Designing a nanobody against ApaG

The site on ApaG, a protein from Pseudomonadota, posed a mixed chemical problem. Its strands offered backbone groups and hydroxyls for hydrogen bonding, alongside an arginine and patches of nonpolar side chains. A binder had to cover the nonpolar surface without leaving buried polar groups short of partners.

Target sequence: MSRPSVSITIEPAFMEEHSAPEKQHYLFSYTITIENLGDEAFQLLERNWIITDGNGESNEVHGPGVVGEQPVIEPNESYQYTSSAAFATPIGFMEGHYLMQTASGAQFDAPIPAFRLALPCSVN

Starting nanobody (VHH, 116 residues): EVQLVESGGGLVQPGRSLTLSCAASGFIFGISDMGWYRQAPGKQRELVAAINILNINYADSVKGRFTISRDNAKNSIYLQMNSLRPEDTALYYCAAGEADFGFPYWGQGTQVTVSS

All structures and binding changes described here were computed predictions, not measurements. Numbering is sequential along each chain and follows no antibody scheme, and residues belong to the binder unless marked as the target's.

In the starting model, S32 in CDR1 hydrogen-bonded to target S84, I53 in CDR2 lay against target M15, H18 and L27, and D100 in CDR3 formed a salt bridge with target R47. Each step was made from, and compared with, the current lead, meaning the best design up to that point.

1. D33→L/L54→T/G102→W was expected to weaken binding. L54 in CDR2 had rested on target strand residues T82 and S83, while D33 and G102 had only grazed the surface. The variant could not be placed reliably, so the effects of a lost charge, a smaller side chain and a bulky new ring could not be separated.

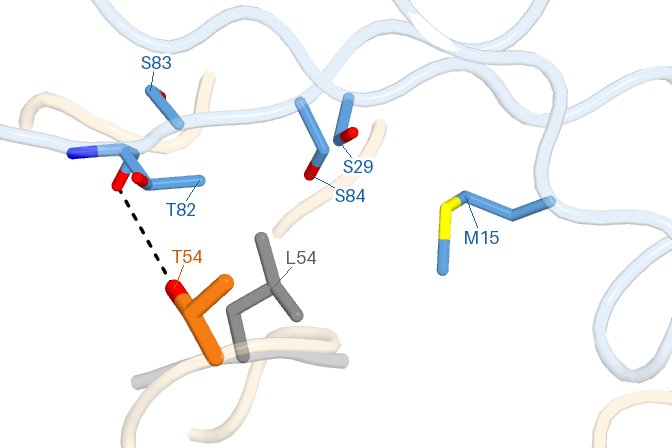
Binder L54→T near target T82, S83 and S84, with the old side chain in gray, the new one in orange and target residues in blue. Only one of the repeated predictions is pictured each time, with dashes for its possible hydrogen bonds; some don't hold up in repeat predictions, and the text doesn't count them.

2. The S32→A/N52→D/I53→V variant was predicted to bind about as tightly as the current lead, and was not kept. Lacking a hydroxyl, A32 gave up serine's hydrogen bonds to target S84 and lay against target A85 and A86. D52 gained a hydrogen bond to target S84, possibly in compensation, and V53 kept the isoleucine's partners.

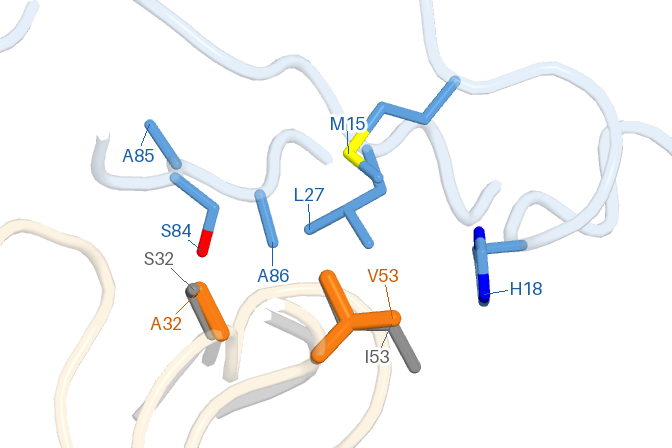
Binder I53→V and S32→A with target M15, H18, L27 and S84 to A86.

3. Following I53→A/A99→V/G102→A, the modelled complex was about equally stable, and the starting design stayed. The short A53 retained target H18 but lost target M15 and L27. In CDR3, V99 reached target I51 as well as A85, and A102 met target V61. Nonpolar contact gained in one loop may have offset that lost in another.

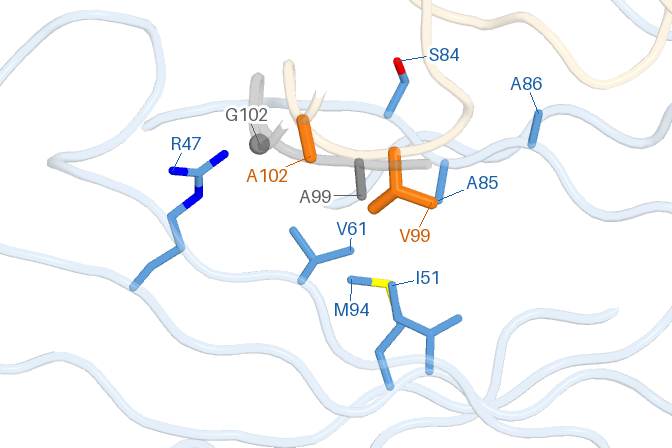
Binder A99→V and G102→A near target R47, I51, V61 and A85.

4. S32→Q/F101→I/G102→L likely disfavored complex formation, according to the prediction. S32 had hydrogen-bonded to target S84, the F101 ring had covered target loop residue V67, and G102 had made little contact. No dependable binding geometry emerged to show which replacement fitted poorly.

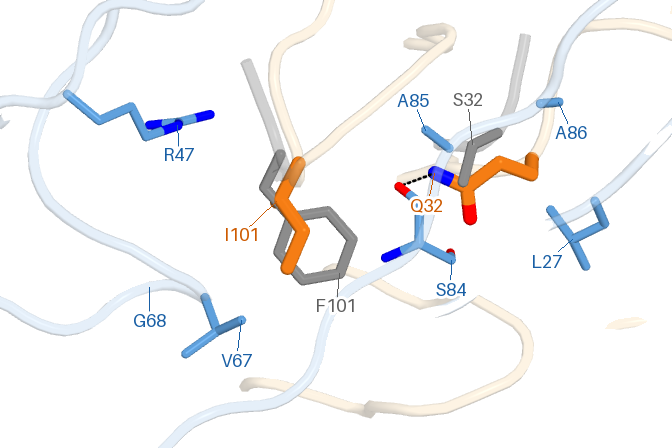
Binder S32→Q and F101→I near target R47, V67, S84 and A85.

5. The computed effect of D100→L/F101→E on binding was detrimental. D100 had paired with target R47 and hydrogen-bonded to target W49 and Y81, which a leucine side chain cannot do. Glutamate put a charge where F101 had met target V67. Either mismatch could have mattered, but the variant's placement was uncertain.

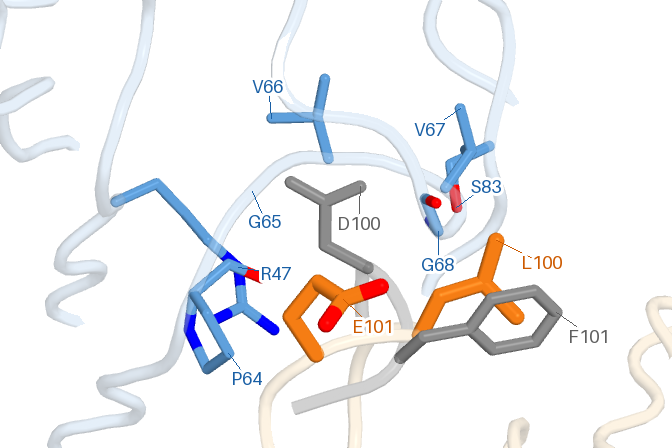
Binder D100→L and F101→E, laid onto the earlier design's pose, near target R47, V67 and S83.

6. I53→V/G102→L was expected to improve binding, and the variant became the current lead. V53 still touched target M15, H18 and L27. Where glycine had offered no side chain, L102 spread across target strand residues R47, W49, V61, H62 and G63, while the F29 backbone gained a hydrogen bond to target H25. The leucine's added coverage was a plausible cause, though it was never tested alone and had been part of the losing combination in step 4.

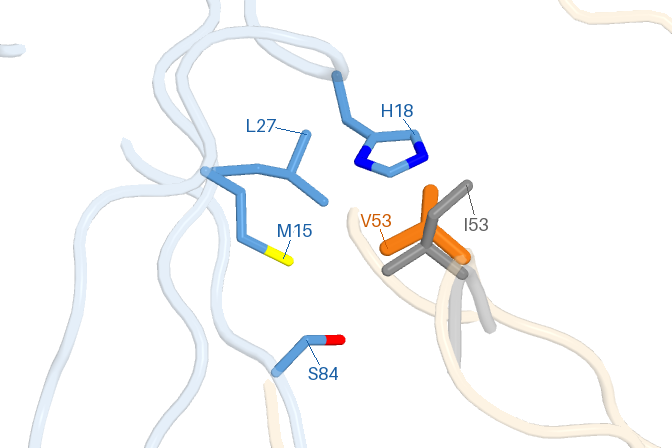
Binder I53→V with target M15, H18, L27 and S84.

7. The F101→L variant was predicted to bind about as tightly as the current lead, and was set aside. L101 only brushed target R47, giving up the backbone hydrogen bond to it and the ring's contact with target V67. This suggested that an aromatic side chain was dispensable at this CDR3 position.

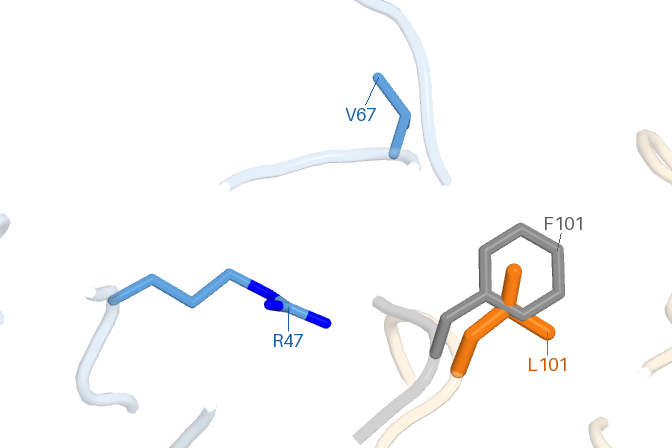
Binder F101→L with target R47 and V67.

8. Following N52→A, the modelled complex was far less stable. In the current lead, N52 in CDR2 hydrogen-bonded to target S84, an interaction that a methyl group cannot supply. The variant had no trustworthy placement, but this lone substitution suggested that the polar group mattered, either for that bond or for the shape of the loop.

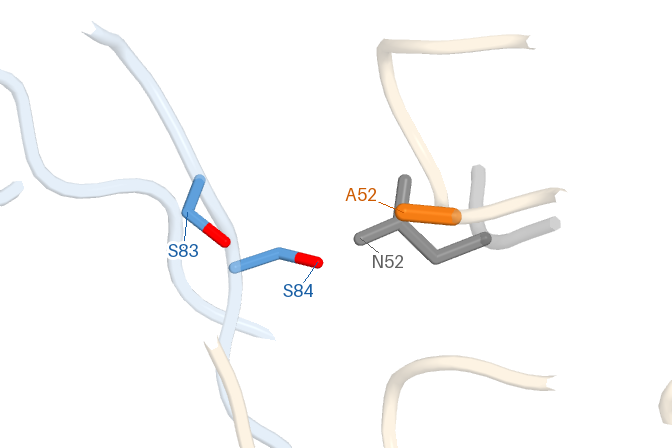
Binder N52→A with target S83 and S84.

9. D33→L/L54→Y/P104→Y was predicted to disfavor complex formation strongly. L54 had fitted against target M15, S83 and S84, P104 had touched target V61, and D33 had skimmed target S84. The tyrosines may have crowded the interface, although D33→L, shared with step 1, was also a suspect. No reliable structure was available to decide.

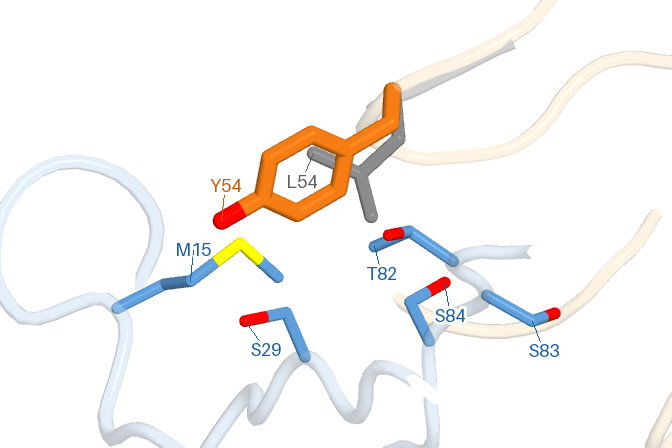
Binder L54→Y, laid onto the earlier design's pose, near target M15, S83 and S84.

10. The predicted effect of I28→P/N57→V/A99→V on binding was favorable, and all three were carried forward. P28 met target H25, whereas I28 had lacked a steady partner, and V57 settled against target V67, which asparagine had only grazed. V99 added target I51 to its contacts with target A85 and M94. CDR1 also shifted: F27 and F29 lost contacts, while I31 gained target H25, L27 and A86. Better nonpolar fit probably helped, but no single substitution could be credited.

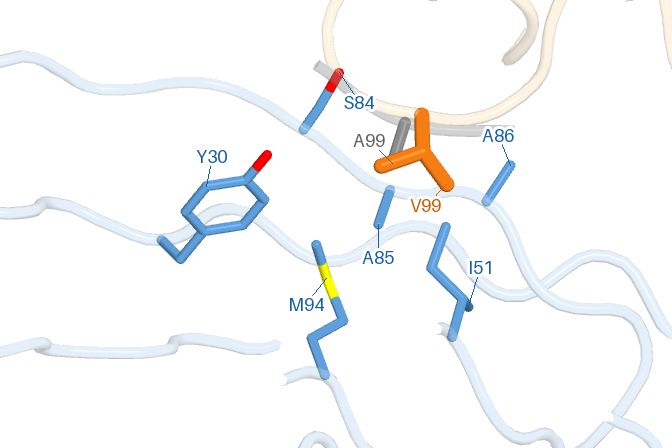
Binder A99→V near target I51, A85 and M94.

11. N52→Y/V53→E/N55→Q was expected to weaken binding greatly. In CDR2, N52 had hydrogen-bonded to target S84, N55 had bonded to the backbone of target T82, and V53 had lain against target H18 and L27. Longer side chains could have spoiled those bonds, and a carboxylate is costly to bury beside leucine. Both ideas remained inferences, as the variant's position was unresolved.

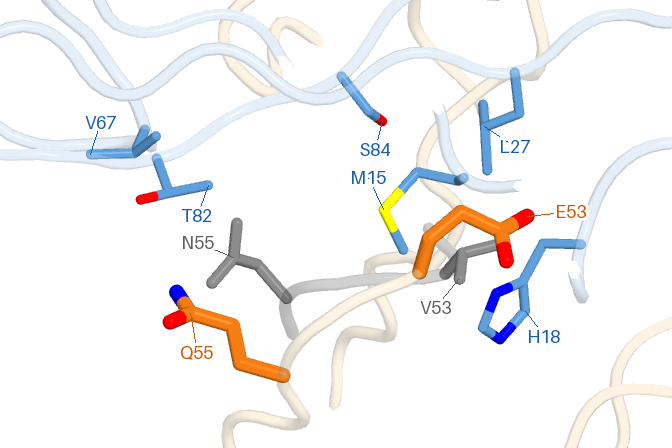
Binder V53→E and N55→Q near target H18, L27 and T82.

12. The N52→D variant was predicted to bind far less tightly than the current lead. Aspartate kept the hydrogen bond to target S84, so the local contact did not explain the loss. In CDR1, P28 lost target H25 and I31 lost target H25 and L27, although F29 and S32 gained contacts. That rearrangement may have contributed.

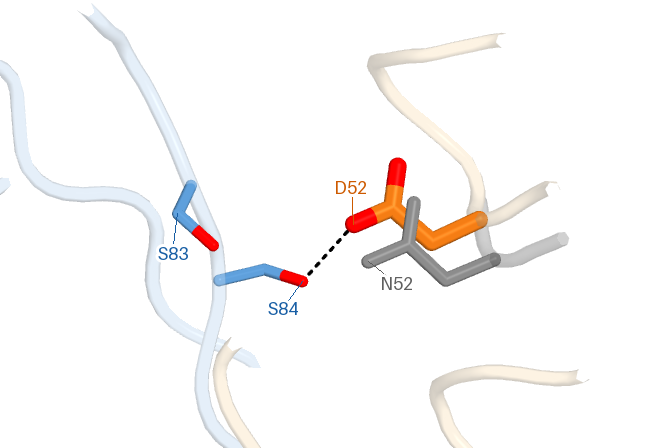
Binder N52→D with target S83 and S84.

13. Following P28→L/D33→E/V57→F, the computed complex was much less stable. L28 lost the proline's contact with target H25, and I31 came away from target H25, L27 and A86. F57 lay on target G68 instead of V67, while E33 remained marginal. The rigid proline may have helped to position CDR1, but its role was not isolated.

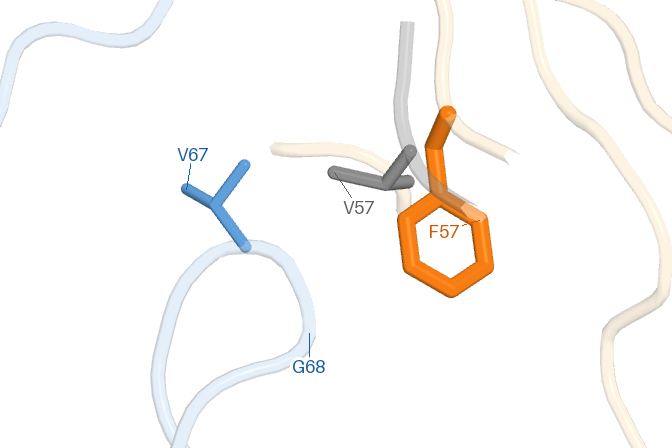
Binder V57→F with target V67 and G68.

14. P28→D/N55→S/D100→Q was predicted to disfavor complex formation heavily. D100 had formed a salt bridge with target R47 and hydrogen bonds with target Y30, W49 and S83. Glutamine is longer and neutral, so it probably could not reproduce that network. However, the contacts of P28 with target H25 and of N55 with target T82 were also at stake, and no credible bound arrangement was found.

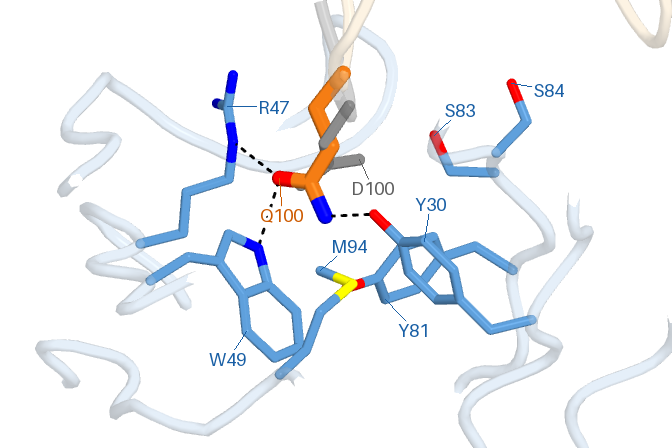
Binder D100→Q near target Y30, R47, W49 and S83.

15. The modelled effect of P104→S on binding was favorable, and the variant became the current lead. Neither residue at this CDR3 position touched the target steadily. Elsewhere, V57 gained target G68, and F101 lost its backbone hydrogen bond to target R47. These contacts did not clearly explain the gain; removing proline's backbone restraint may have let the loop settle differently.

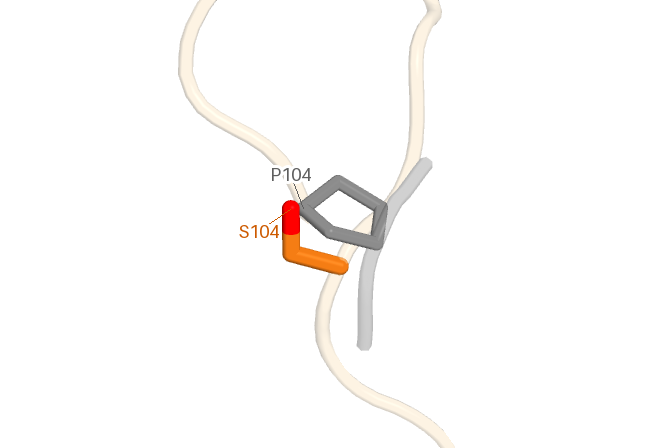
Binder P104→S, with no target residue close enough to be drawn.

16. N52→D, now made alongside S104, was expected to weaken binding. The hydrogen bond to target S84 again survived, and this time no changes appeared elsewhere, so the contacts left the result unexplained. Stripping water from a carboxylate costs more than from an amide, which might have mattered in this background.

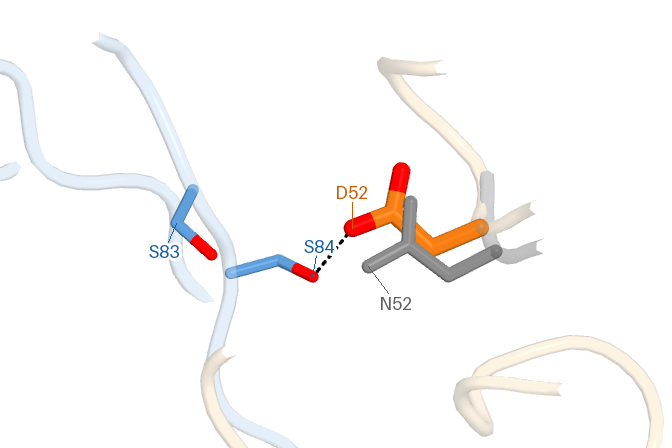
Binder N52→D beside target S83 and S84.

17. The N52→D/V57→I/F101→L variant was predicted to bind more tightly than the current lead, and replaced it. D52 kept the bond to target S84, and the slightly larger I57 stayed on target V67 and G68. L101 made a backbone hydrogen bond to target R47, which F101 had only brushed, while D100 lost its packing against that arginine. Alone in earlier leads, N52→D had been harmful and F101→L neutral, so the gain may have come from I57 or from the combination.

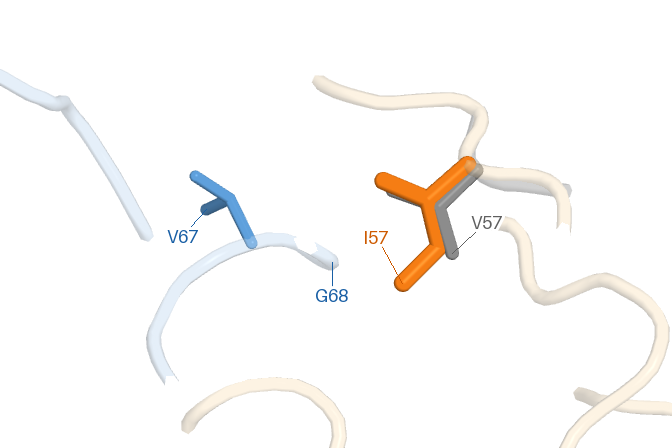
Binder V57→I with target V67 and G68.

18. Following P28→H/L54→W/L102→S, the modelled complex was less stable. H28 touched target K23 as well as H25, and W54 kept target M15 while trading target S83 for S29 and T82. The small, polar S102 retained target V61 but lost target R47 and H62. D52 also lost its bond to target S84, and V53 left target L27. Reduced coverage by CDR3 and displacement of CDR2 by the indole were both plausible causes.

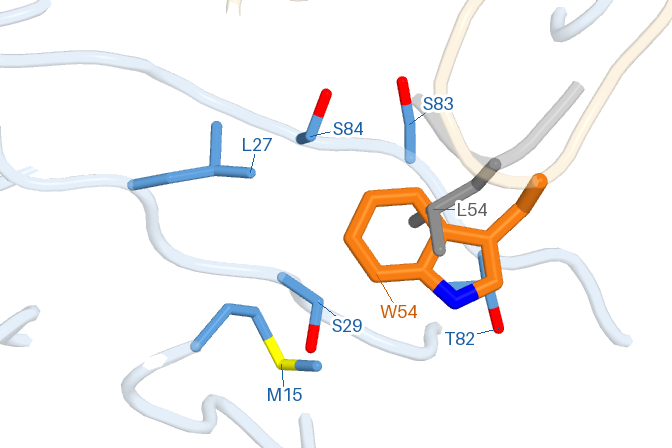
Binder L54→W near target M15, S29, T82 and S83.

The best design came from step 17 and was predicted to bind far better than the start. It carried I28→P/N52→D/I53→V/N57→I/A99→V/F101→L/G102→L/P104→S.

Final sequence: EVQLVESGGGLVQPGRSLTLSCAASGFPFGISDMGWYRQAPGKQRELVAAIDVLNIIYADSVKGRFTISRDNAKNSIYLQMNSLRPEDTALYYCAAGEVDLLFSYWGQGTQVTVSS

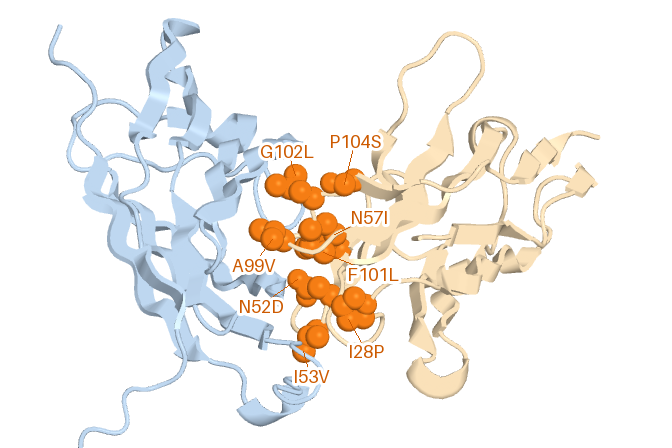
The whole final complex, with the target in pale blue, the binder in pale orange and side chains that differ from the start as orange spheres.

The predictions favored a polar core surrounded by moderately sized nonpolar side chains. At its center was aspartate at binder position 100, paired with target R47 and hydrogen-bonded to target Y30, W49 and S83. The backbones of E98 and D100 bonded to those of target A86 and S84, and N55 bonded to the backbone of target T82. Position 52 appeared to need a compact hydrogen-bonding partner for target S84. Asparagine won the direct comparisons there, and aspartate was accepted only alongside other substitutions.

Around that core, the favored design placed P28 on target H25, I31 and V53 on target H18 and L27, L54 on target M15 and S83, and I57 on target V67 and G68. V99 met target I51, A85 and M94, and L102 covered target R47, V61 and H62. Most of these choices were supported only in combination. Position 101 accepted phenylalanine or leucine, and serine was preferred to proline at 104.

The clearest thing to avoid was removing the polar side chain at 52. The predictions also went against combinations that removed the charge at 100, replaced D33, put glutamate at 53 or 101, or introduced large aromatic rings at 52, 54, 57, 102 or 104.